Biochemist: An arginine follows two glutamates in a helix of our target, a ferredoxin from a Candidatus Verstraetearchaeota archaeon, and an antibody Fv binder is modelled against it.

Target: MIKVKIIEERCIGCGGCIALAPKIFEYSEEAIAQIKNEFRIENKRNFGLIPDKFVENIKHIVKLCPTYAIEIEE

Starting Fv: VH: EVQLQQSGPELVKPGASVKISCKASGYTFTKYHINWMKQSPEKSLEWIGEIFIEFDKITDNQKFKAKATLTVDKSSSTAYMQLKSLTSEDSAVYYCARGGRRYWGQGTSVTVSS VL: DIVLTQSPASLAVSLGQRATISCRASESSPEYSVNAVQWYQQKPGQPPKVLIYASDKLKSGVPARFSGSGSGTDFSLNIHPVEEDDIAMYFCQQRNWFSWTFGGGTKLEIK

Structural biologist: Every structure and binding effect here is computed, not measured. Numbering runs sequentially along each chain, and residues not marked heavy or light are the target's.

Biochemist: Would heavy Gly100Tyr with light Val34Ala bind better or worse than the start?

Structural biologist: Better, as predicted, so this becomes the working design. In CDR-H3, the glycine only grazes Glu30, Ala31 and Ile32, whereas tyrosine hydrogen-bonds to Glu8 and lies against Glu8, Glu9 and Ile32. The smaller light Ala34 gives up packing on Ile18 and Tyr27. Tyrosine's reach plausibly helps, but neither mutation is isolated.

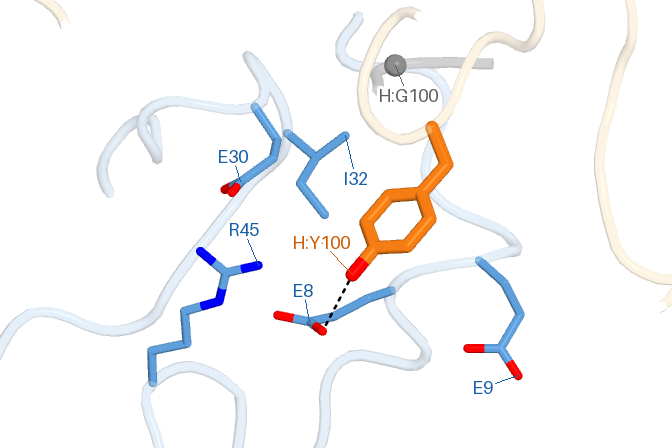
Heavy Gly100Tyr near Glu8, Glu9 and Ile32, with the old side chain gray, the new orange and target residues blue. Throughout, dashed lines are the polar contacts of just the one model drawn; only those that persist from model to model count as bonds in the text.

Biochemist: Verdict on heavy Glu54Asp with light Arg95Ser?

Structural biologist: Strongly detrimental in the prediction, with no reliable pose. Heavy Glu54 normally forms a salt bridge with Arg10, and light Arg95 rests on Ile12 and Gly13. Both replacements are shorter, so either might fall short.

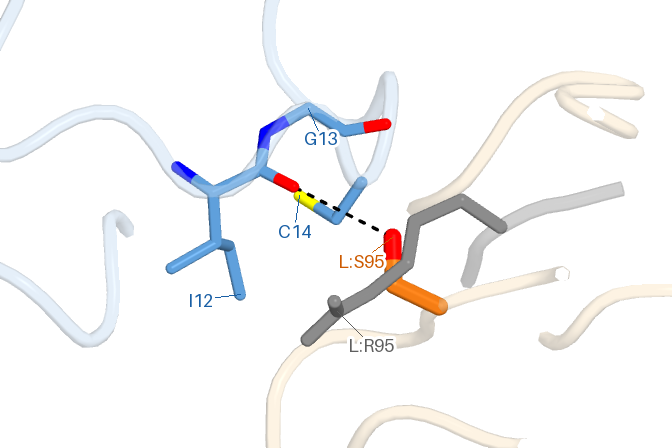
Light Arg95Ser beside Ile12, Gly13 and Cys14.

Biochemist: Does heavy Phe52Trp improve complementarity?

Structural biologist: No, predicted binding worsens sharply, and the pose is uncertain. The CDR-H2 phenylalanine fits against Arg10 and Thr67, where a double ring is probably too bulky.

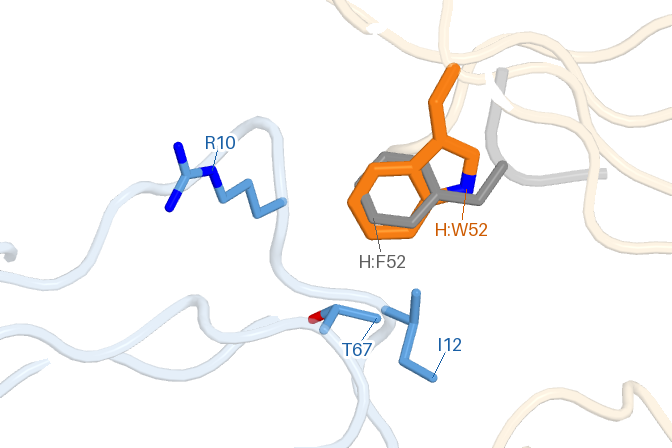
Heavy Phe52Trp beside Arg10, Ile12 and Thr67.

Biochemist: Is heavy Lys31Asn with light Asn96Asp worse at binding?

Structural biologist: Yes, far worse computationally, with no trustworthy pose. The original residues merely brush Glu9 and Cys14 respectively, so contacts explain little. Both mutations make the binder more negative, perhaps unwelcome at a glutamate-rich site.

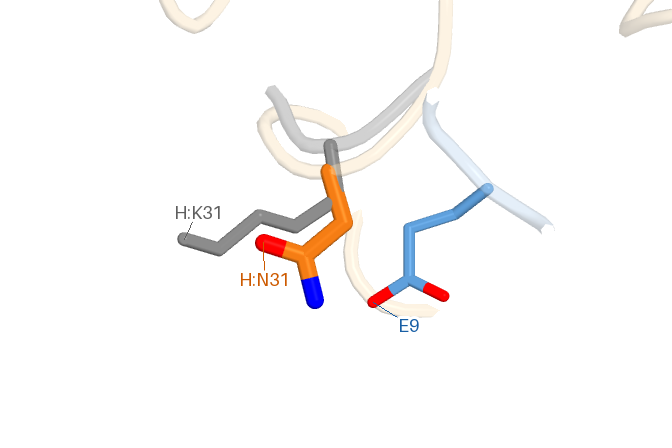
Heavy Lys31Asn beside Glu9.

Biochemist: Would heavy Phe52Trp with heavy Tyr100Phe bind better or worse?

Structural biologist: Much worse by prediction, and the model cannot place it confidently. Phenylalanine lacks the hydroxyl for bonding to Glu8, but the tryptophan alone already fares as badly, so the hydroxyl's value stays unknown.

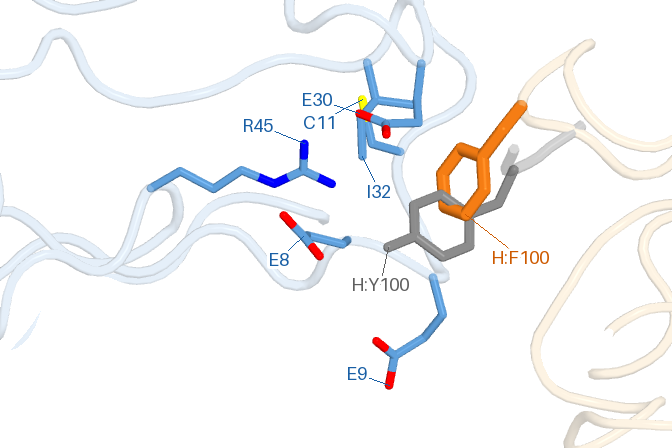
Heavy Tyr100Phe near Glu8, Glu9 and Ile32.

Biochemist: Verdict on light Tyr32Phe with light Ser60Val?

Structural biologist: Predicted to be detrimental, without a dependable pose. Light Tyr32 rests on Gly15, while light Ser60 hydrogen-bonds to Glu29 through both backbone and side chain. Valine cannot supply that side-chain bond, a possible cause, though both positions lose a hydroxyl.

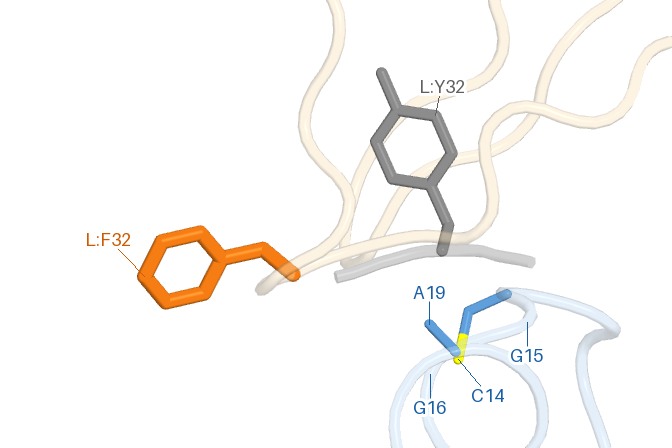
Light Tyr32Phe near Gly15 and Gly16, laid onto the earlier design's pose.

Biochemist: Does heavy Gly99Leu improve complementarity?

Structural biologist: Yes, predicted binding improves, and we carry it forward. Neither residue touches the target steadily, but heavy Arg101 gains a salt bridge with Glu30, heavy Arg102 bonds to the Glu29 backbone, and heavy Phe55 reaches Tyr68. Light Trp97 leaves Gly16. Replacing flexible glycine may settle CDR-H3 into a useful shape.

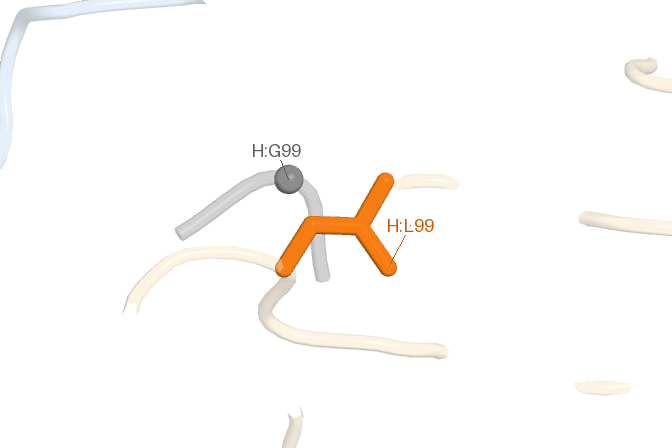
Heavy Gly99Leu, with no target residue close enough to draw.

Biochemist: Is light Ala34Val with light Trp100Leu worse at binding?

Structural biologist: No, it is predicted to be better, and both join the working design. Light Ala34 by now contacts Gly15, Ile18 and Tyr27, yet the restored valine has no lasting contact, nor does either residue at light 100. The contacts leave this gain unexplained.

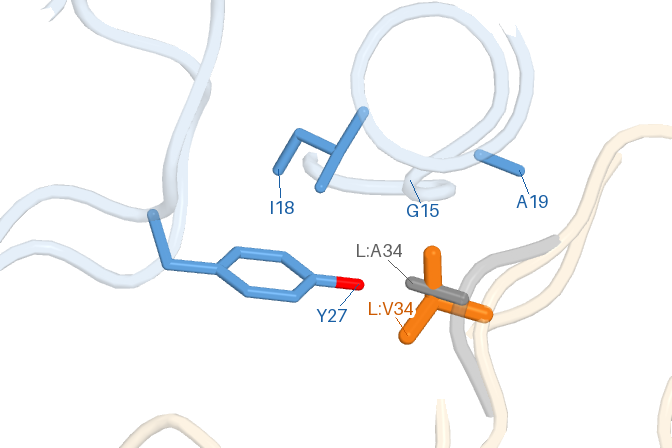
Light Ala34Val near Gly15, Ile18, Ala19 and Tyr27.

Biochemist: Would heavy Arg102Asn with light Ser33Thr bind better or worse?

Structural biologist: Neither; the prediction is about the same, so we keep neither mutation. Asparagine loses arginine's contacts with Glu29 and Glu30, but light Lys59 forms a salt bridge with Glu30, possibly compensating, and heavy Tyr100 trades Glu9 for Glu30. Light 33 makes no steady contact either way.

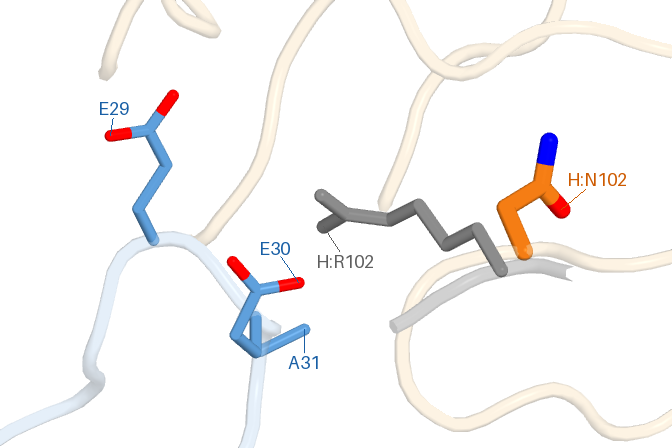
Heavy Arg102Asn beside Glu29, Glu30 and Ala31.

Biochemist: Verdict on light Tyr32Gln with light Ala54Ile?

Structural biologist: Heavily detrimental, as modelled. Glutamine just grazes Cys14, where tyrosine now has no stable contact. Isoleucine still meets Tyr27, but light Gln38 loses Ala31, light Tyr53 loses Ser28, and light Ser60 loses its backbone bond to Glu29. Added bulk may push this edge away, though either mutation could be responsible.

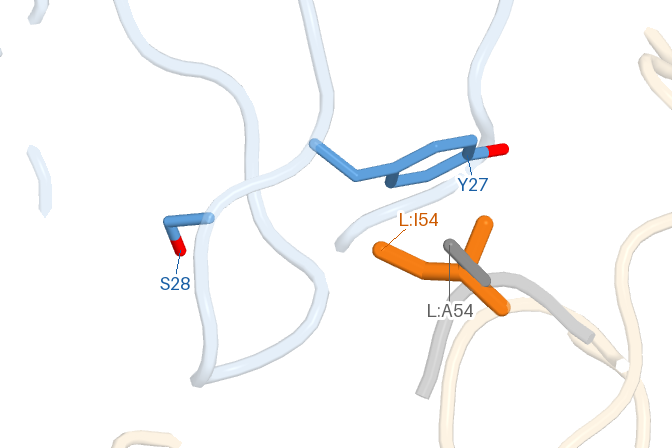
Light Ala54Ile beside Tyr27 and Ser28.

Biochemist: Does heavy Arg101Leu improve complementarity?

Structural biologist: No, computed binding drops steeply. Leucine keeps the packing on Glu30 and removes a positive charge near Arg45, which might sound helpful. I infer that arginine's attraction to nearby glutamates outweighs that repulsion, although the working design no longer shows its salt bridge.

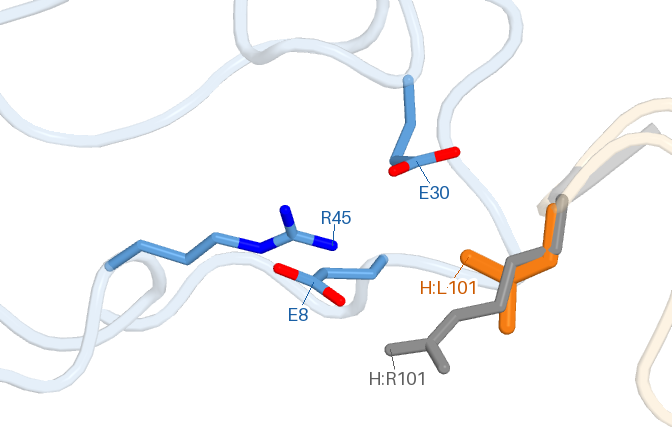
Heavy Arg101Leu among Glu8, Glu30 and Arg45.

Biochemist: Is light Ala36Ile with light Arg95Tyr worse at binding?

Structural biologist: Yes, far worse in the prediction, with no convincing pose. The alanine sits against Tyr27 and the arginine against Ile12. A branched side chain or a rigid ring could crowd those spots, but we cannot separate the effects.

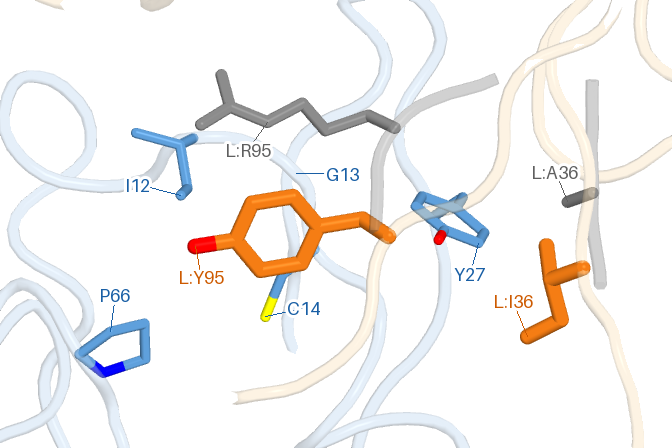
Light Arg95Tyr and light Ala36Ile near Ile12, Gly13 and Tyr27.

Biochemist: Would heavy Arg102Asn alone bind better or worse?

Structural biologist: Neither; predicted binding is similar, and the working design stands. The contacts with Glu29 and Glu30 again vanish while light Lys59 pairs with Glu30, so this rearrangement does not need the earlier threonine.

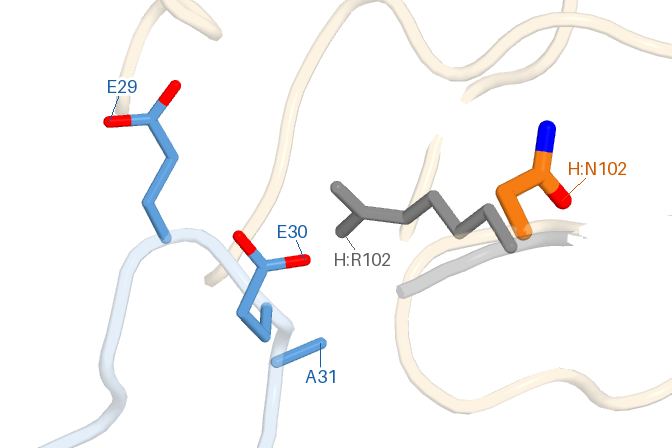
Heavy Arg102Asn alone, near Glu29, Glu30 and Ala31.

Biochemist: Verdict on light Val34Ala with light Trp97Leu?

Structural biologist: Neutral by prediction, and not adopted. Alanine lightly touches Tyr27, while in CDR-L3 leucine exchanges tryptophan's contact with Leu64 for Cys14 and Pro66. One nonpolar contact apparently substitutes for another.

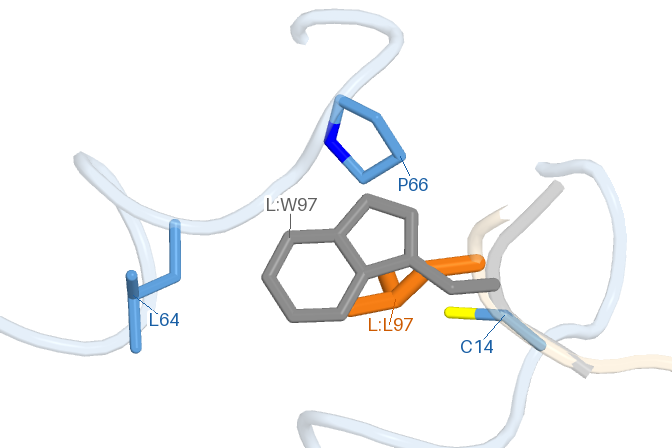
Light Trp97Leu among Cys14, Leu64 and Pro66.

Biochemist: Does heavy Phe52Tyr with heavy Arg102Asn improve complementarity?

Structural biologist: No, modelled binding worsens. Tyrosine retains Thr67 but loses Arg10, and asparagine sheds the same contacts as before. Since the asparagine alone is neutral, tyrosine is the likely cause. As with tryptophan, anything larger than phenylalanine seems to fit poorly.

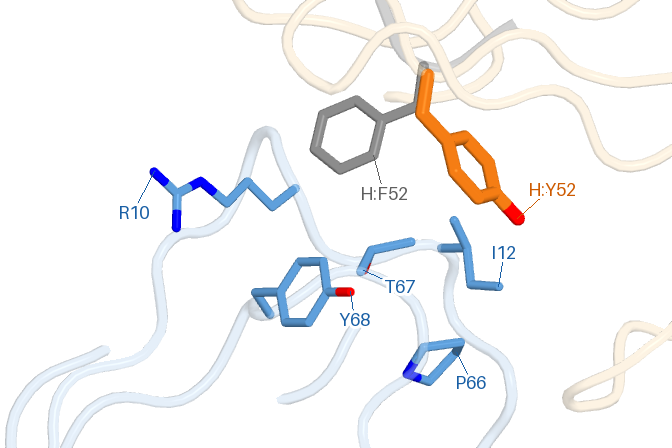
Heavy Phe52Tyr near Arg10, Ile12 and Thr67.

Biochemist: Is heavy Tyr100Lys with light Ala54Arg worse at binding?

Structural biologist: Yes, predicted to be far worse, with the pose unresolved. Lysine removes the ring lying against Glu8, Glu9 and Ile32, and arginine puts a long, charged side chain where alanine meets Tyr27. Either could hurt, so added positive charge is no general remedy.

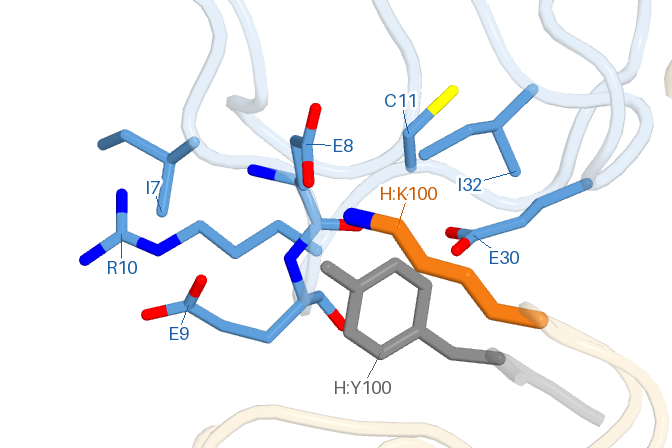
Heavy Tyr100Lys near Glu8, Glu9 and Ile32, laid onto the earlier design's pose.

Biochemist: Which design comes out best?

Structural biologist: The one carrying heavy Gly99Leu, heavy Gly100Tyr and light Trp100Leu, with light 34 back to valine. Its predicted binding is far better than the start's, with a confidently modelled interface.

Final Fv: VH: EVQLQQSGPELVKPGASVKISCKASGYTFTKYHINWMKQSPEKSLEWIGEIFIEFDKITDNQKFKAKATLTVDKSSSTAYMQLKSLTSEDSAVYYCARLYRRYWGQGTSVTVSS VL: DIVLTQSPASLAVSLGQRATISCRASESSPEYSVNAVQWYQQKPGQPPKVLIYASDKLKSGVPARFSGSGSGTDFSLNIHPVEEDDIAMYFCQQRNWFSLTFGGGTKLEIK

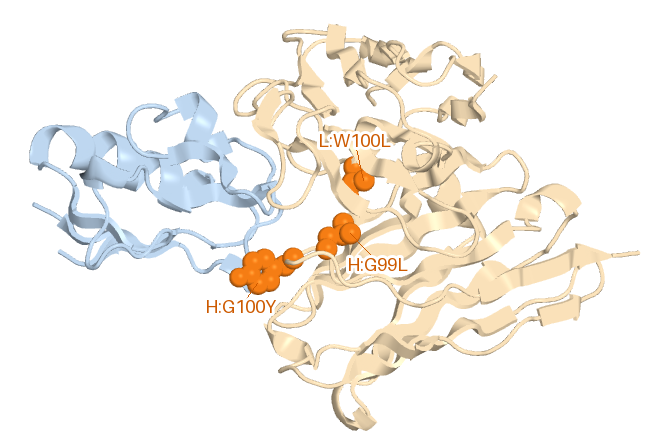
The final complex, target pale blue and binder pale orange, with side chains that differ from the start as orange spheres.

Biochemist: What does this target want from a binder?

Structural biologist: The predictions favor surrounding Arg10 with heavy Phe52 and Phe55 for packing, heavy Glu54 for a salt bridge, and heavy His33 for a hydrogen bond to its backbone. In CDR-H3, they favor leucine over glycine at heavy 99, tyrosine at heavy 100 reaching Glu8 and Ile32, and arginine at heavy 101 beside Glu30. Heavy 102 tolerates asparagine.

Evidence for the light chain comes from paired mutations and is less certain. It favors small residues at light 36 and 54 against Tyr27, a hydrogen-bonding serine at light 60 for Glu29, arginine at light 95 against Ile12, and a nonpolar residue at light 97, along with light Leu100 away from the interface. Avoid enlarging heavy Phe52 or making heavy Arg101 nonpolar, and be wary of crowding Tyr27 or making the binder more negative.